Scientist: Which surface does this antibody Fv cover on its target, a CENP-V/GFA domain-containing protein from leotiomyceta?

The target, possibly one domain of the protein: MTEHGKCHCGQTEWEVKLEDKSHVLCHCNTCKQLGGGTYSLNQIVPKDNLKITKGKPNIYTYYGDSGKAVRCYFCPNCTSHVYHHQEIMGDKIVVRTVLLDSGKNFKPSAEIFGKDRFGWEKEVATTFDVMPPSPNDKSRL

The starting Fv: VH: QVQLVQSGAEVKKPGASVKVSCKASGYSFTYYSINWVRQAPGQGLEWMGEINLYVDKAYYDEKFQGRVTMTRDTSISTAYMELSRLRSDDTAVYYCARGSVLTFSGFSYWGQGTTVTVSS VL: DIQMTQSPSFLSASVGDRVTITCRASQSIFYNLAWYQQKPEKAPKRLIYKADDLESGVPSRFSGSGSGTEFTLTISSLQPEDFATYYCQQSNKKPVTFGQGTKLEIK

In silico complex, binder last:
């Protein structure tokens, strides 16, 4: 299914093809630092599933524990985070699902980096300390 | 246009092995898992295991541990399931099905099924 | 392992009837429940995922509900093509498990 997203200010718009209507919650410390919240809401998709349809995102680059680059794509005006690409993930990207038109109606599917969940937060899906055994065992959200 | 196409029907004797193939098209093969599910005549669906196609790692239901091997060949986008030491109660239709990454939503795409008949 | 129990195992109904099938999990699976339709000699077809999300191309007379351990599939107005066997499935925890099935017969 194809979902439409837009940033807070409306200058950046995108479309993404998703397999289903869900969020993966990532509690890692980097997600907290980048977003200022207690977790991020994500799906992992092939990079060709996402198209920027309006505007041009800026890129923030940092290097993970592997030494490989992580590139975060965000609106240059309002800082809304669209997706990120980790080099270790090859042709996959991590899309922020909260900004999609139907994102408020998506259900949580899993929680990753549960070891970093704040103690006052309630589990809302199956929780993994770091990552489950999956196609992404070598990567972080 | 996602498709999973399986190899043809097999007739085997007890004690033999069978290897079923599942060729994928219309998507990025290694981004998903392939699950194997069988159905004996008149019976329900039974999950046998899955293979993570990116890291080439398989997880088997305890019931089949030691008899089943799941592999893949990424150059031809094909997954395989091999079941050894066949018994008459292994007679079933065997399906491959695509699993989603971290969404836990079940299987949206299935192969057409491969009938394996084990008879003496 | 998570056991999935469907009720009823057999259901006979007329065209136009409202049909309800239930599925119970032995422990919480949150929303990680799918419903499948299977016709004779065909692969299963996913109808519903995440307990209540309708698969693309599935008629709106099909709906799902529930979370945790109790789930329901409803067909609001039964059609002749709905004659099939229905399965629930959890994928929350390995091994993946299915309900035993509900065979729906048209009177």
């Amino acid at each position: 299914m194809t979902e439409h997203g837009k940033c807070h200010c409306g200058q950046t718009e995108w479309e993404v093809k998703l397999e289903d209507k869900s969020h993966v919650l990532c509690h890692c410390n980097t997600c907290k630092q980048l977003g200022g919240g207690t977790y991020s809401l994500n799906q992992i998709v092939p990079k060709d599933n996402l198209k920027i349809t309006k505007g041009k995102p800026n890129i923030y680059t940092y290097y993970g524990d592997s030494g490989k680059a992580v590139r975060c794509y965000f609106c240059p005006n309002c800082t809304s985070h669209v997706y990120h690409h980790q080099e270790i993930m090859g042709d996959k990207i991590v899309v922020r699902t909260v900004l999609l038109d139907s994102g408020k109606n998506f259900k949580p599917s899993a929680e990753i980096f549960g070891k970093d969940r704040f103690g006052w937060e309630k589990e809302v899906a199956t929780t993994f300390d770091v990552m489950p055994p999956s196609p992404n065992d070598k990567s972080r959200l | 246009q996602v498709q999973l196409v399986q190899s043809g029907a097999e007739v085997k004797k007890p004690g033999a092995s069978v290897k079923v193939s599942c060729k994928a098209s219309g998507y990025s093969f290694t981004y998903y898992s392939i699950n194997w599910v069988r159905q004996a005549p008149g019976q329900g669906l039974e999950w046998m295991g899955e293979i993570n196609l990116y890291v080439d790692k398989a997880y088997y239901d305890e019931k089949f541990q030691g008899r089943v091997t799941m592999t893949r060949d990424t150059s031809i986008s094909t997954a395989y399931m091999e079941l050894s030491r066949l018994r008459s109660d292994d007679t079933a239709v065997y399906y491959c099905a695509r699993g989603s990454v971290l969404t836990f939503s079940g299987f949206s795409y299935w192969g057409q099924g491969t009938t394996v008949t084990v008879s003496s | 392992d998570i056991q999935m129990t469907q009720s009823p195992s057999f259901l006979s109904a007329s065209v136009g009837d409202r049909v309800t099938i239930t599925c119970r999990a032995s422990q919480s699976i949150f929303y990680n429940l799918a419903w499948y339709q299977q016709k004779p000699e065909k692969a299963p077809k996913r109808l519903i995922y995440k307990a209540d999300d309708l698969e693309s191309g599935v008629p709106s007379r099909f709906s799902g509900s529930g979370s945790g351990t109790e789930f329901t599939l409803t067909i609001s107005s039964l059609q002749p093509e709905d004659f099939a066997t229905y399965y629930c499935q959890q994928s929350n925890k390995k091994p993946v498990t299915f309900g035993q099935g509900t065979k729906l017969e048209i009177k």

Colleague: Mostly loops, around Glu19 and Asp20, Lys107 to Ser109, and Glu123 to Pro135, plus nearby strands. Every structure and outcome here comes from computation, with nothing measured. H: and L: mark the antibody's heavy and light chains, target residues have no prefix, and numbering is sequential along each chain.

Scientist: Each step modifies the best design so far, the parent sequence. What does H:S105Y in CDR-H3 do?

Colleague: It is predicted to be very damaging. H:Ser105 hydrogen-bonds to Asp20, while the tyrosine variant cannot be placed reliably on the target. A large ring probably cannot reproduce that close polar contact.

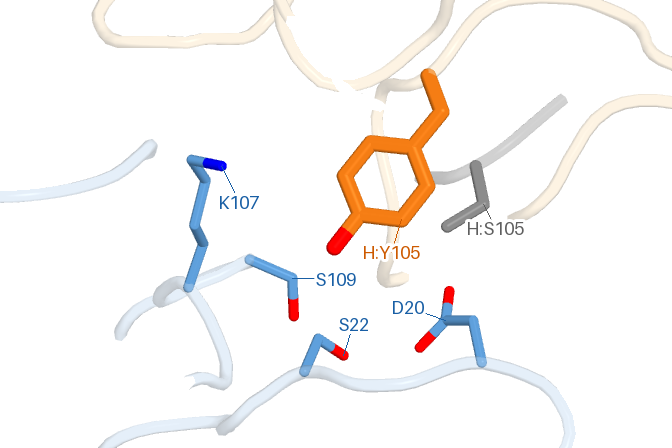
H:S105Y near Asp20, Ser22, Lys107 and Ser109, with the old side chain gray, the new one orange and target residues blue. Only one of the repeated predictions is pictured each time, with dashes for its possible hydrogen bonds; the text follows the consensus of the predictions, so the two can differ.

Scientist: And H:T103E in CDR-H3, with the framework swap L:Y49Q?

Colleague: The pair ranks far worse. Both original residues lie against Asp20, and H:Thr103 hydrogen-bonds to it. No dependable pose emerges. Glutamate may repel the aspartate, but either swap could be responsible.

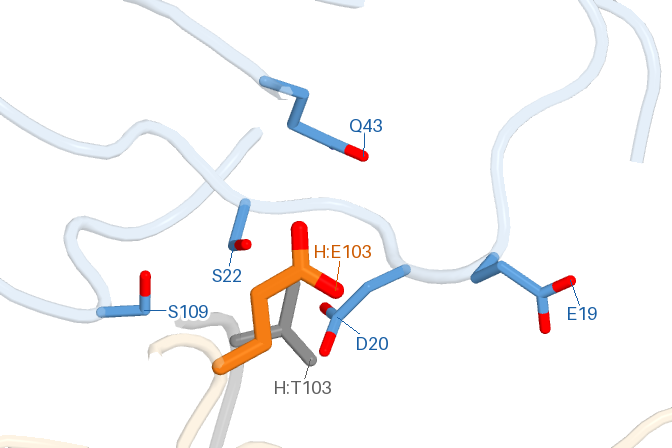
H:T103E beside Glu19, Asp20, Ser22 and Gln43.

Scientist: What about L:N32I in CDR-L1?

Colleague: It is predicted to destabilize the complex severely. L:Asn32 only grazes Ser109 and Thr126, and the variant's placement is uncertain, so contacts explain little. Those polar neighbors may suit an amide better than a branched hydrocarbon.

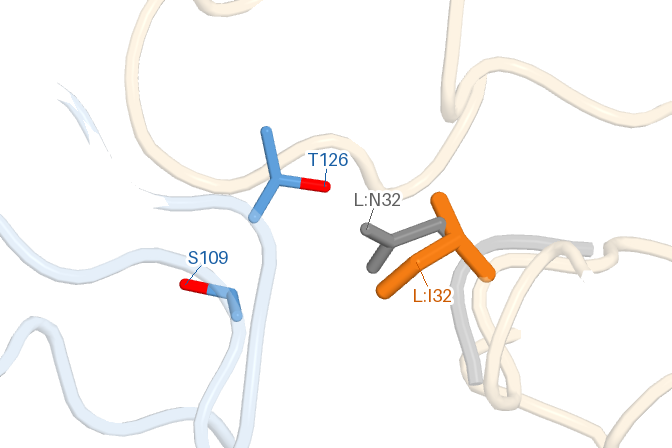
L:N32I with Ser109 and Thr126.

Scientist: How does L:D53F in CDR-L2 fare?

Colleague: It is predicted to strengthen binding and enters the parent sequence. A salt bridge to Lys107 gives way to packing against Lys21 and Lys107, and L:Lys50 gains a backbone hydrogen bond to Lys107. Lysine's long hydrocarbon stem plausibly makes a good partner for the ring.

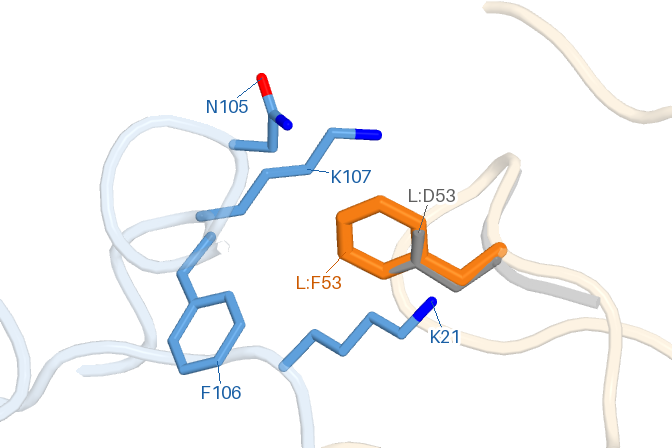
L:D53F near Lys21 and Lys107.

Scientist: Suppose H:Y59F in CDR-H2 joins H:T103R and H:Y109R in CDR-H3?

Colleague: That ranks much worse. In the parent sequence, H:Tyr59 hydrogen-bonds to the Pro133 backbone, H:Thr103 bonds to Asp20, and H:Tyr109 brushes Glu19. The variant has no trustworthy pose, so the cause is unclear, but adding positive charge near these acids is evidently no guarantee.

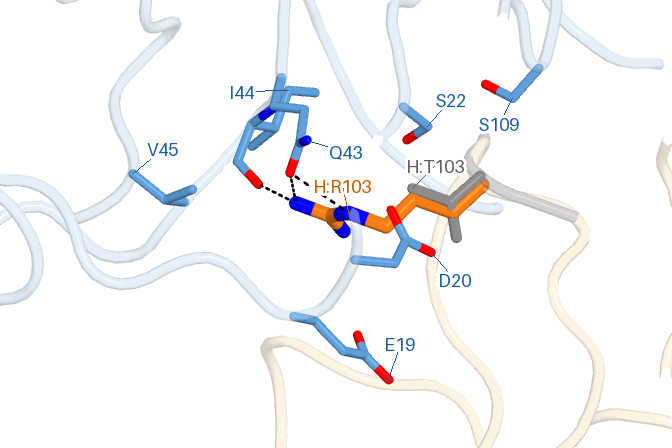
H:T103R among Glu19, Asp20, Ser22 and Gln43.

Scientist: What follows from H:L102V in CDR-H3?

Colleague: Binding is predicted to weaken sharply. H:Leu102 rests against Val24 and Pro132, with a backbone hydrogen bond to Ser109. Valine yields no convincing arrangement; perhaps branching next to the backbone fits this hydrophobic spot poorly.

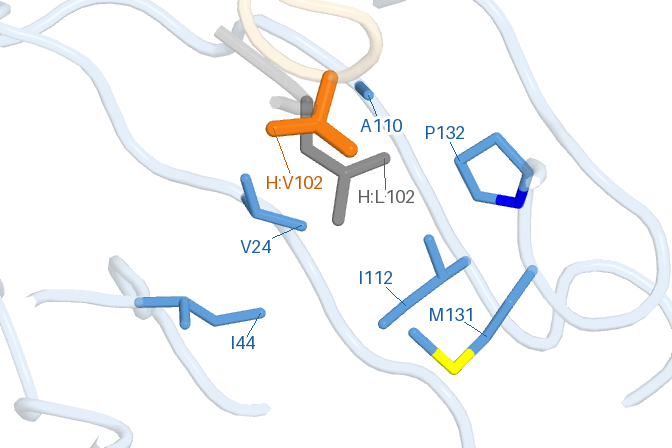
H:L102V facing Val24, Ile112 and Pro132.

Scientist: And L:K94H in CDR-L3?

Colleague: This swap is predicted to be advantageous and is kept. The lysine has no lasting target contact, whereas histidine lies against Arg140. A mostly neutral ring is probably a better neighbor for arginine than another positive charge.

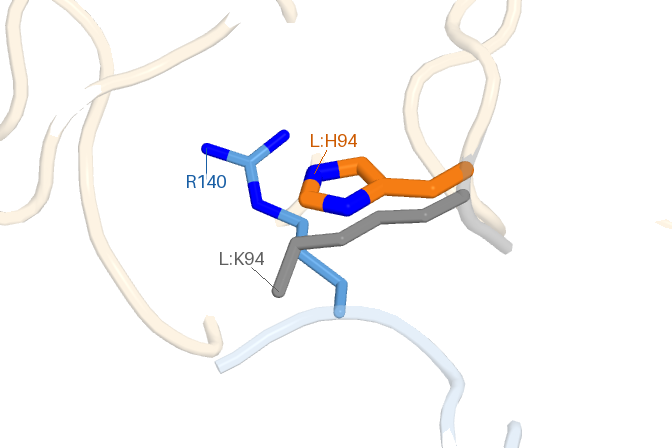
L:K94H beside Arg140.

Scientist: What about H:L102I together with L:F30I in CDR-L1?

Colleague: They are predicted to be highly damaging. H:Leu102 now contacts Val24, Ile112, Phe128 and Pro132, while L:Phe30 covers Glu123 to Ala125. The new contacts cannot be modelled reliably. Isoleucine branches early like valine, consistent with a need for leucine's shape, though losing the ring may matter too.

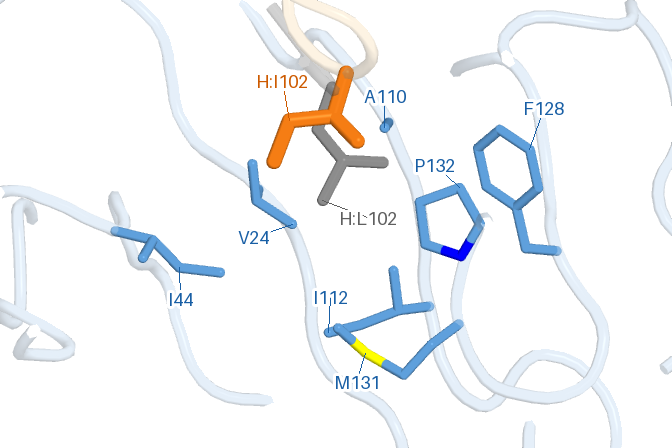
H:L102I amid Val24, Ile112, Phe128 and Pro132.

Scientist: How does L:F30Y alone compare?

Colleague: It is predicted to be tolerated, ranking about level, and the parent sequence keeps phenylalanine. Tyrosine still covers Val124 and Ala125, reaches Thr126 and hydrogen-bonds to Glu123. That bond may merely replace bonds to water.

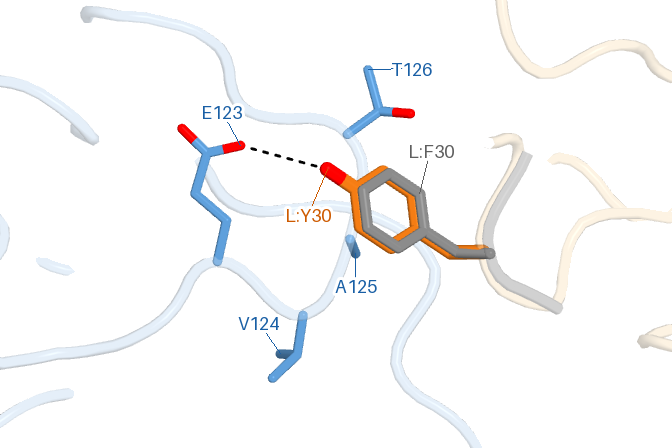
L:F30Y along Glu123, Val124, Ala125 and Thr126.

Scientist: Take H:Y59M, the CDR-H3 swaps H:R98Y and H:F104L, and L:S91T in CDR-L3. What happens?

Colleague: The set ranks far worse. The pose shifts, and H:Arg98's salt bridge to Glu19 becomes a tyrosine hydrogen bond. H:Leu104 meets Thr126, where phenylalanine reaches Ser109, Ala110, Phe128 and Arg140. H:Met59 scarcely keeps the Leu141 contact, and L:Thr91 lacks serine's backbone bond to Arg140. No single loss can be blamed.

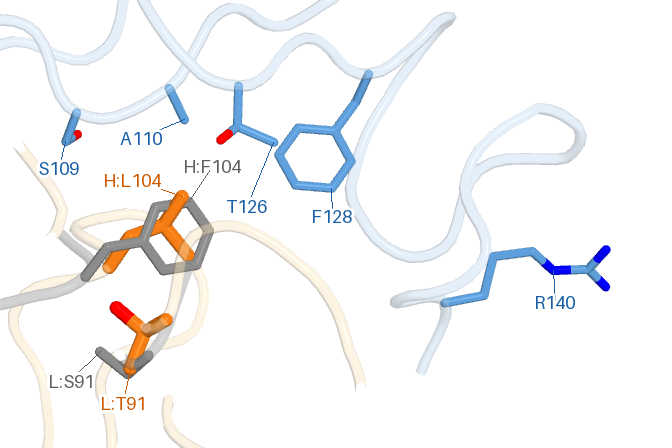
H:F104L and L:S91T with Ser109, Ala110, Thr126, Phe128 and Arg140.

Scientist: And the CDR-L3 neighbors L:N92S and L:K93R?

Colleague: Together they are predicted to stabilize the complex, and both carry forward. L:Asn92's hydrogen bond to Thr126 becomes packing by serine, and L:Arg93 also reaches Thr126, where lysine has no steady partner. A closer fit there may contribute.

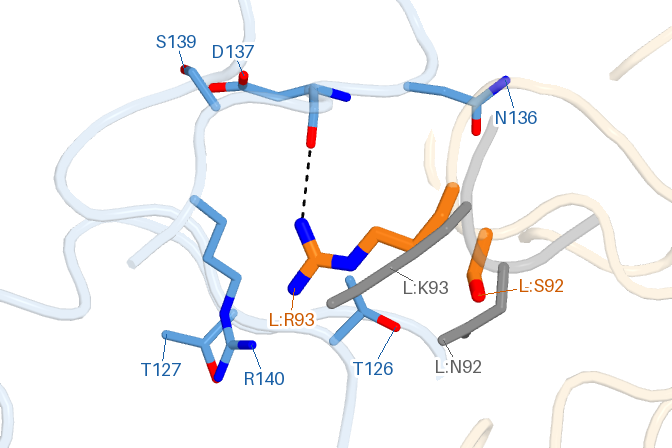
L:N92S and L:K93R near Thr126, Ser139 and Arg140.

Scientist: What comes of H:T103H, L:F30L and L:R93L?

Colleague: They are predicted to weaken binding greatly. H:His103 keeps the Asp20 bond and adds one to Ser22, but L:Leu30 retains only Ala125 of the Glu123 to Thr126 stretch, and L:Leu93 trades Thr126 for Leu141. H:Leu102 also loses Ile112. Lost packing may outweigh the new polar contacts.

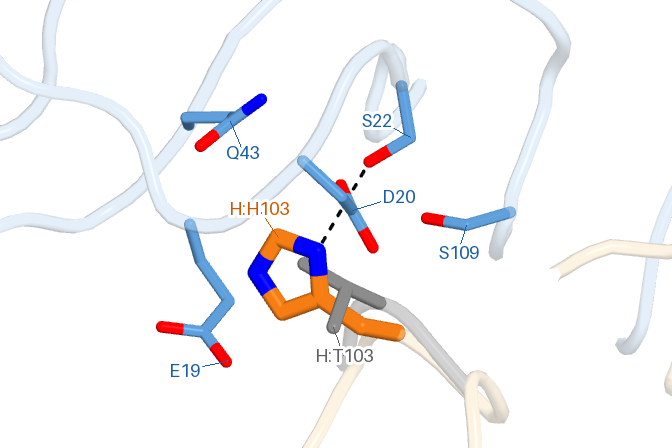
H:T103H next to Asp20, Ser22 and Gln43.

Scientist: How about H:Y31F, H:N52Y and H:F104L, one in each heavy-chain CDR?

Colleague: This step ranks better and becomes the parent sequence. H:Phe31 gives up tyrosine's hydrogen bonds to Asp91 but adds the hydrophobic Ile44 and Val45. H:Tyr52 leans on Pro133, where asparagine only skims Ser134. H:Leu104 exchanges Ala110 and Phe128 for Thr126, and in the shifted pose H:Val55 meets Pro133. Nonpolar packing may explain the gain. H:F104L also appears in a much poorer combination, so its own effect is unknown.

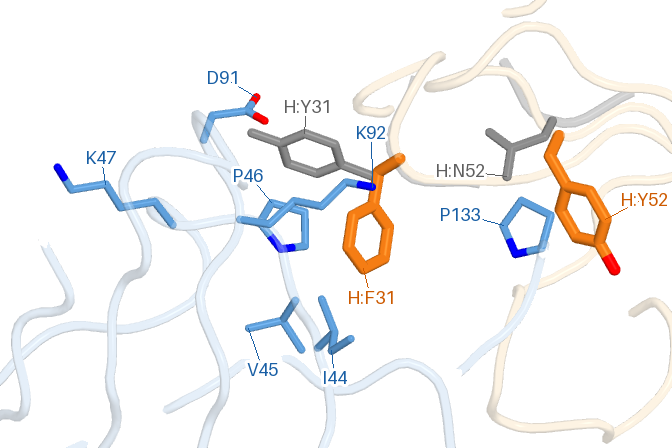
H:Y31F and H:N52Y with Ile44, Val45, Pro46, Asp91 and Pro133.

Scientist: What do H:T103Y, H:S105R and L:H94V do?

Colleague: They are predicted to destabilize the complex markedly. H:Arg105 replaces serine's hydrogen bond with salt bridges to Glu19 and Asp20, but H:Tyr103 leaves those acids for Val24, Gln43 and Ile44. L:Val94 lacks histidine's bond to the Arg140 backbone, and H:Phe31 loses Val45 and Pro46. The new salt bridges apparently cannot compensate.

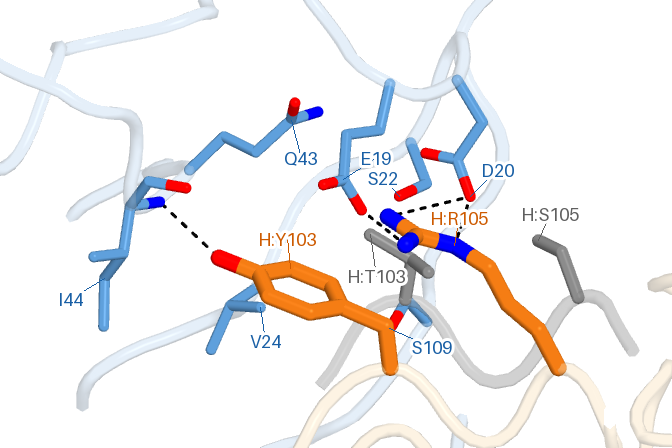
H:T103Y and H:S105R around Glu19, Asp20, Val24 and Gln43.

Scientist: And H:K57Y in CDR-H2, H:V101S and H:S108K in CDR-H3, and L:L33F in CDR-L1?

Colleague: The combination is predicted to be advantageous, and all are retained. Unlike the lysine, H:Tyr57 engages Pro133 and Pro135, and aromatic rings often pair well with proline. H:Ser101 gives up valine's Pro132 contact and just brushes Glu19 and Ile44. The other two positions make no persistent contact before or after. The tyrosine is a plausible contributor, but its effect is not isolated.

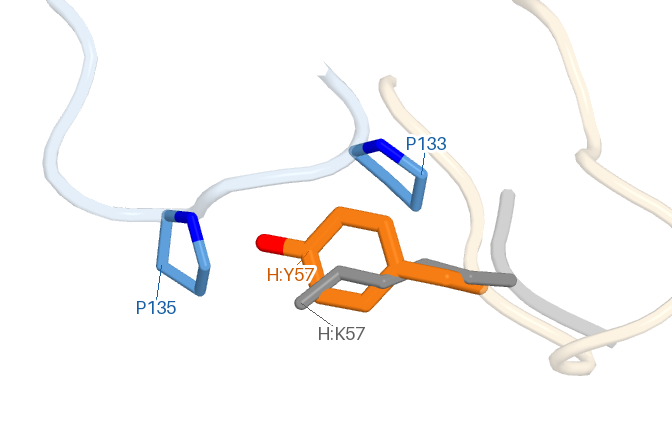
H:K57Y beside Pro133 and Pro135.

Scientist: Where do H:L104K and L:F30M land?

Colleague: They rank much worse. H:Lys104 keeps Thr126 and adds Phe128, but L:Met30 holds only Val124 of the stretch phenylalanine covers, and L:His94 loses its packing with Arg140. Reduced coverage or a partly buried charge could be the cost.

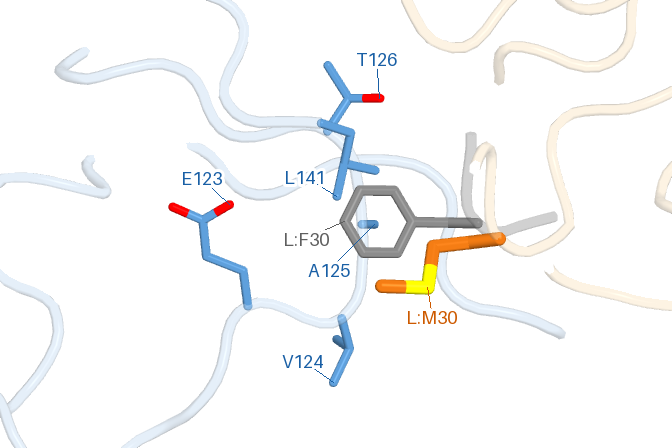
L:F30M along Glu123, Val124, Ala125 and Thr126.

Scientist: Which design is best overall?

Colleague: The one carrying H:Y31F, H:N52Y, H:K57Y, H:V101S, H:F104L, H:S108K, L:L33F, L:D53F, L:N92S, L:K93R and L:K94H. It ranks far better than the start, with a confidently predicted interface.

Its sequence: VH: QVQLVQSGAEVKKPGASVKVSCKASGYSFTFYSINWVRQAPGQGLEWMGEIYLYVDYAYYDEKFQGRVTMTRDTSISTAYMELSRLRSDDTAVYYCARGSSLTLSGFKYWGQGTTVTVSS VL: DIQMTQSPSFLSASVGDRVTITCRASQSIFYNFAWYQQKPEKAPKRLIYKADFLESGVPSRFSGSGSGTEFTLTISSLQPEDFATYYCQQSSRHPVTFGQGTKLEIK

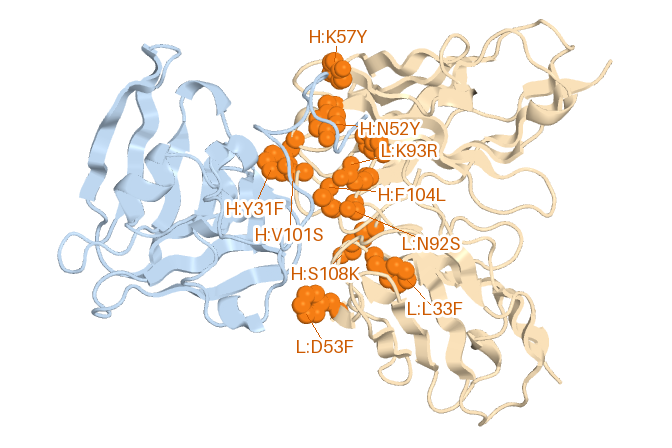
The whole final complex, target pale blue and binder pale orange, with side chains that differ from the start as orange spheres.

Scientist: So what does this target want from a binder?

Colleague: The predictions favor a CDR-H3 with H:Leu102 against Val24, Phe128 and Pro132, and the small hydroxyl side chains of H:Thr103 and H:Ser105 at Asp20. They also favor polar L:Asn32 beside Ser109 and Thr126, with L:Ser92 bonding to Thr126.

Around that center, the better-ranked designs use rings: H:Phe31 on Ile44 to Pro46, H:Tyr52, H:Tyr57 and H:Tyr59 around Pro133, L:Phe30 or tyrosine across Glu123 to Thr126, L:Phe53 against Lys21 and Lys107, and L:His94 at Arg140. Several of these preferences rest on grouped swaps.

The predictions argue against valine replacing H:Leu102, tyrosine replacing H:Ser105 and isoleucine replacing L:Asn32. From combinations only, they also disfavor larger or charged replacements for H:Thr103 and removing the ring of L:Phe30.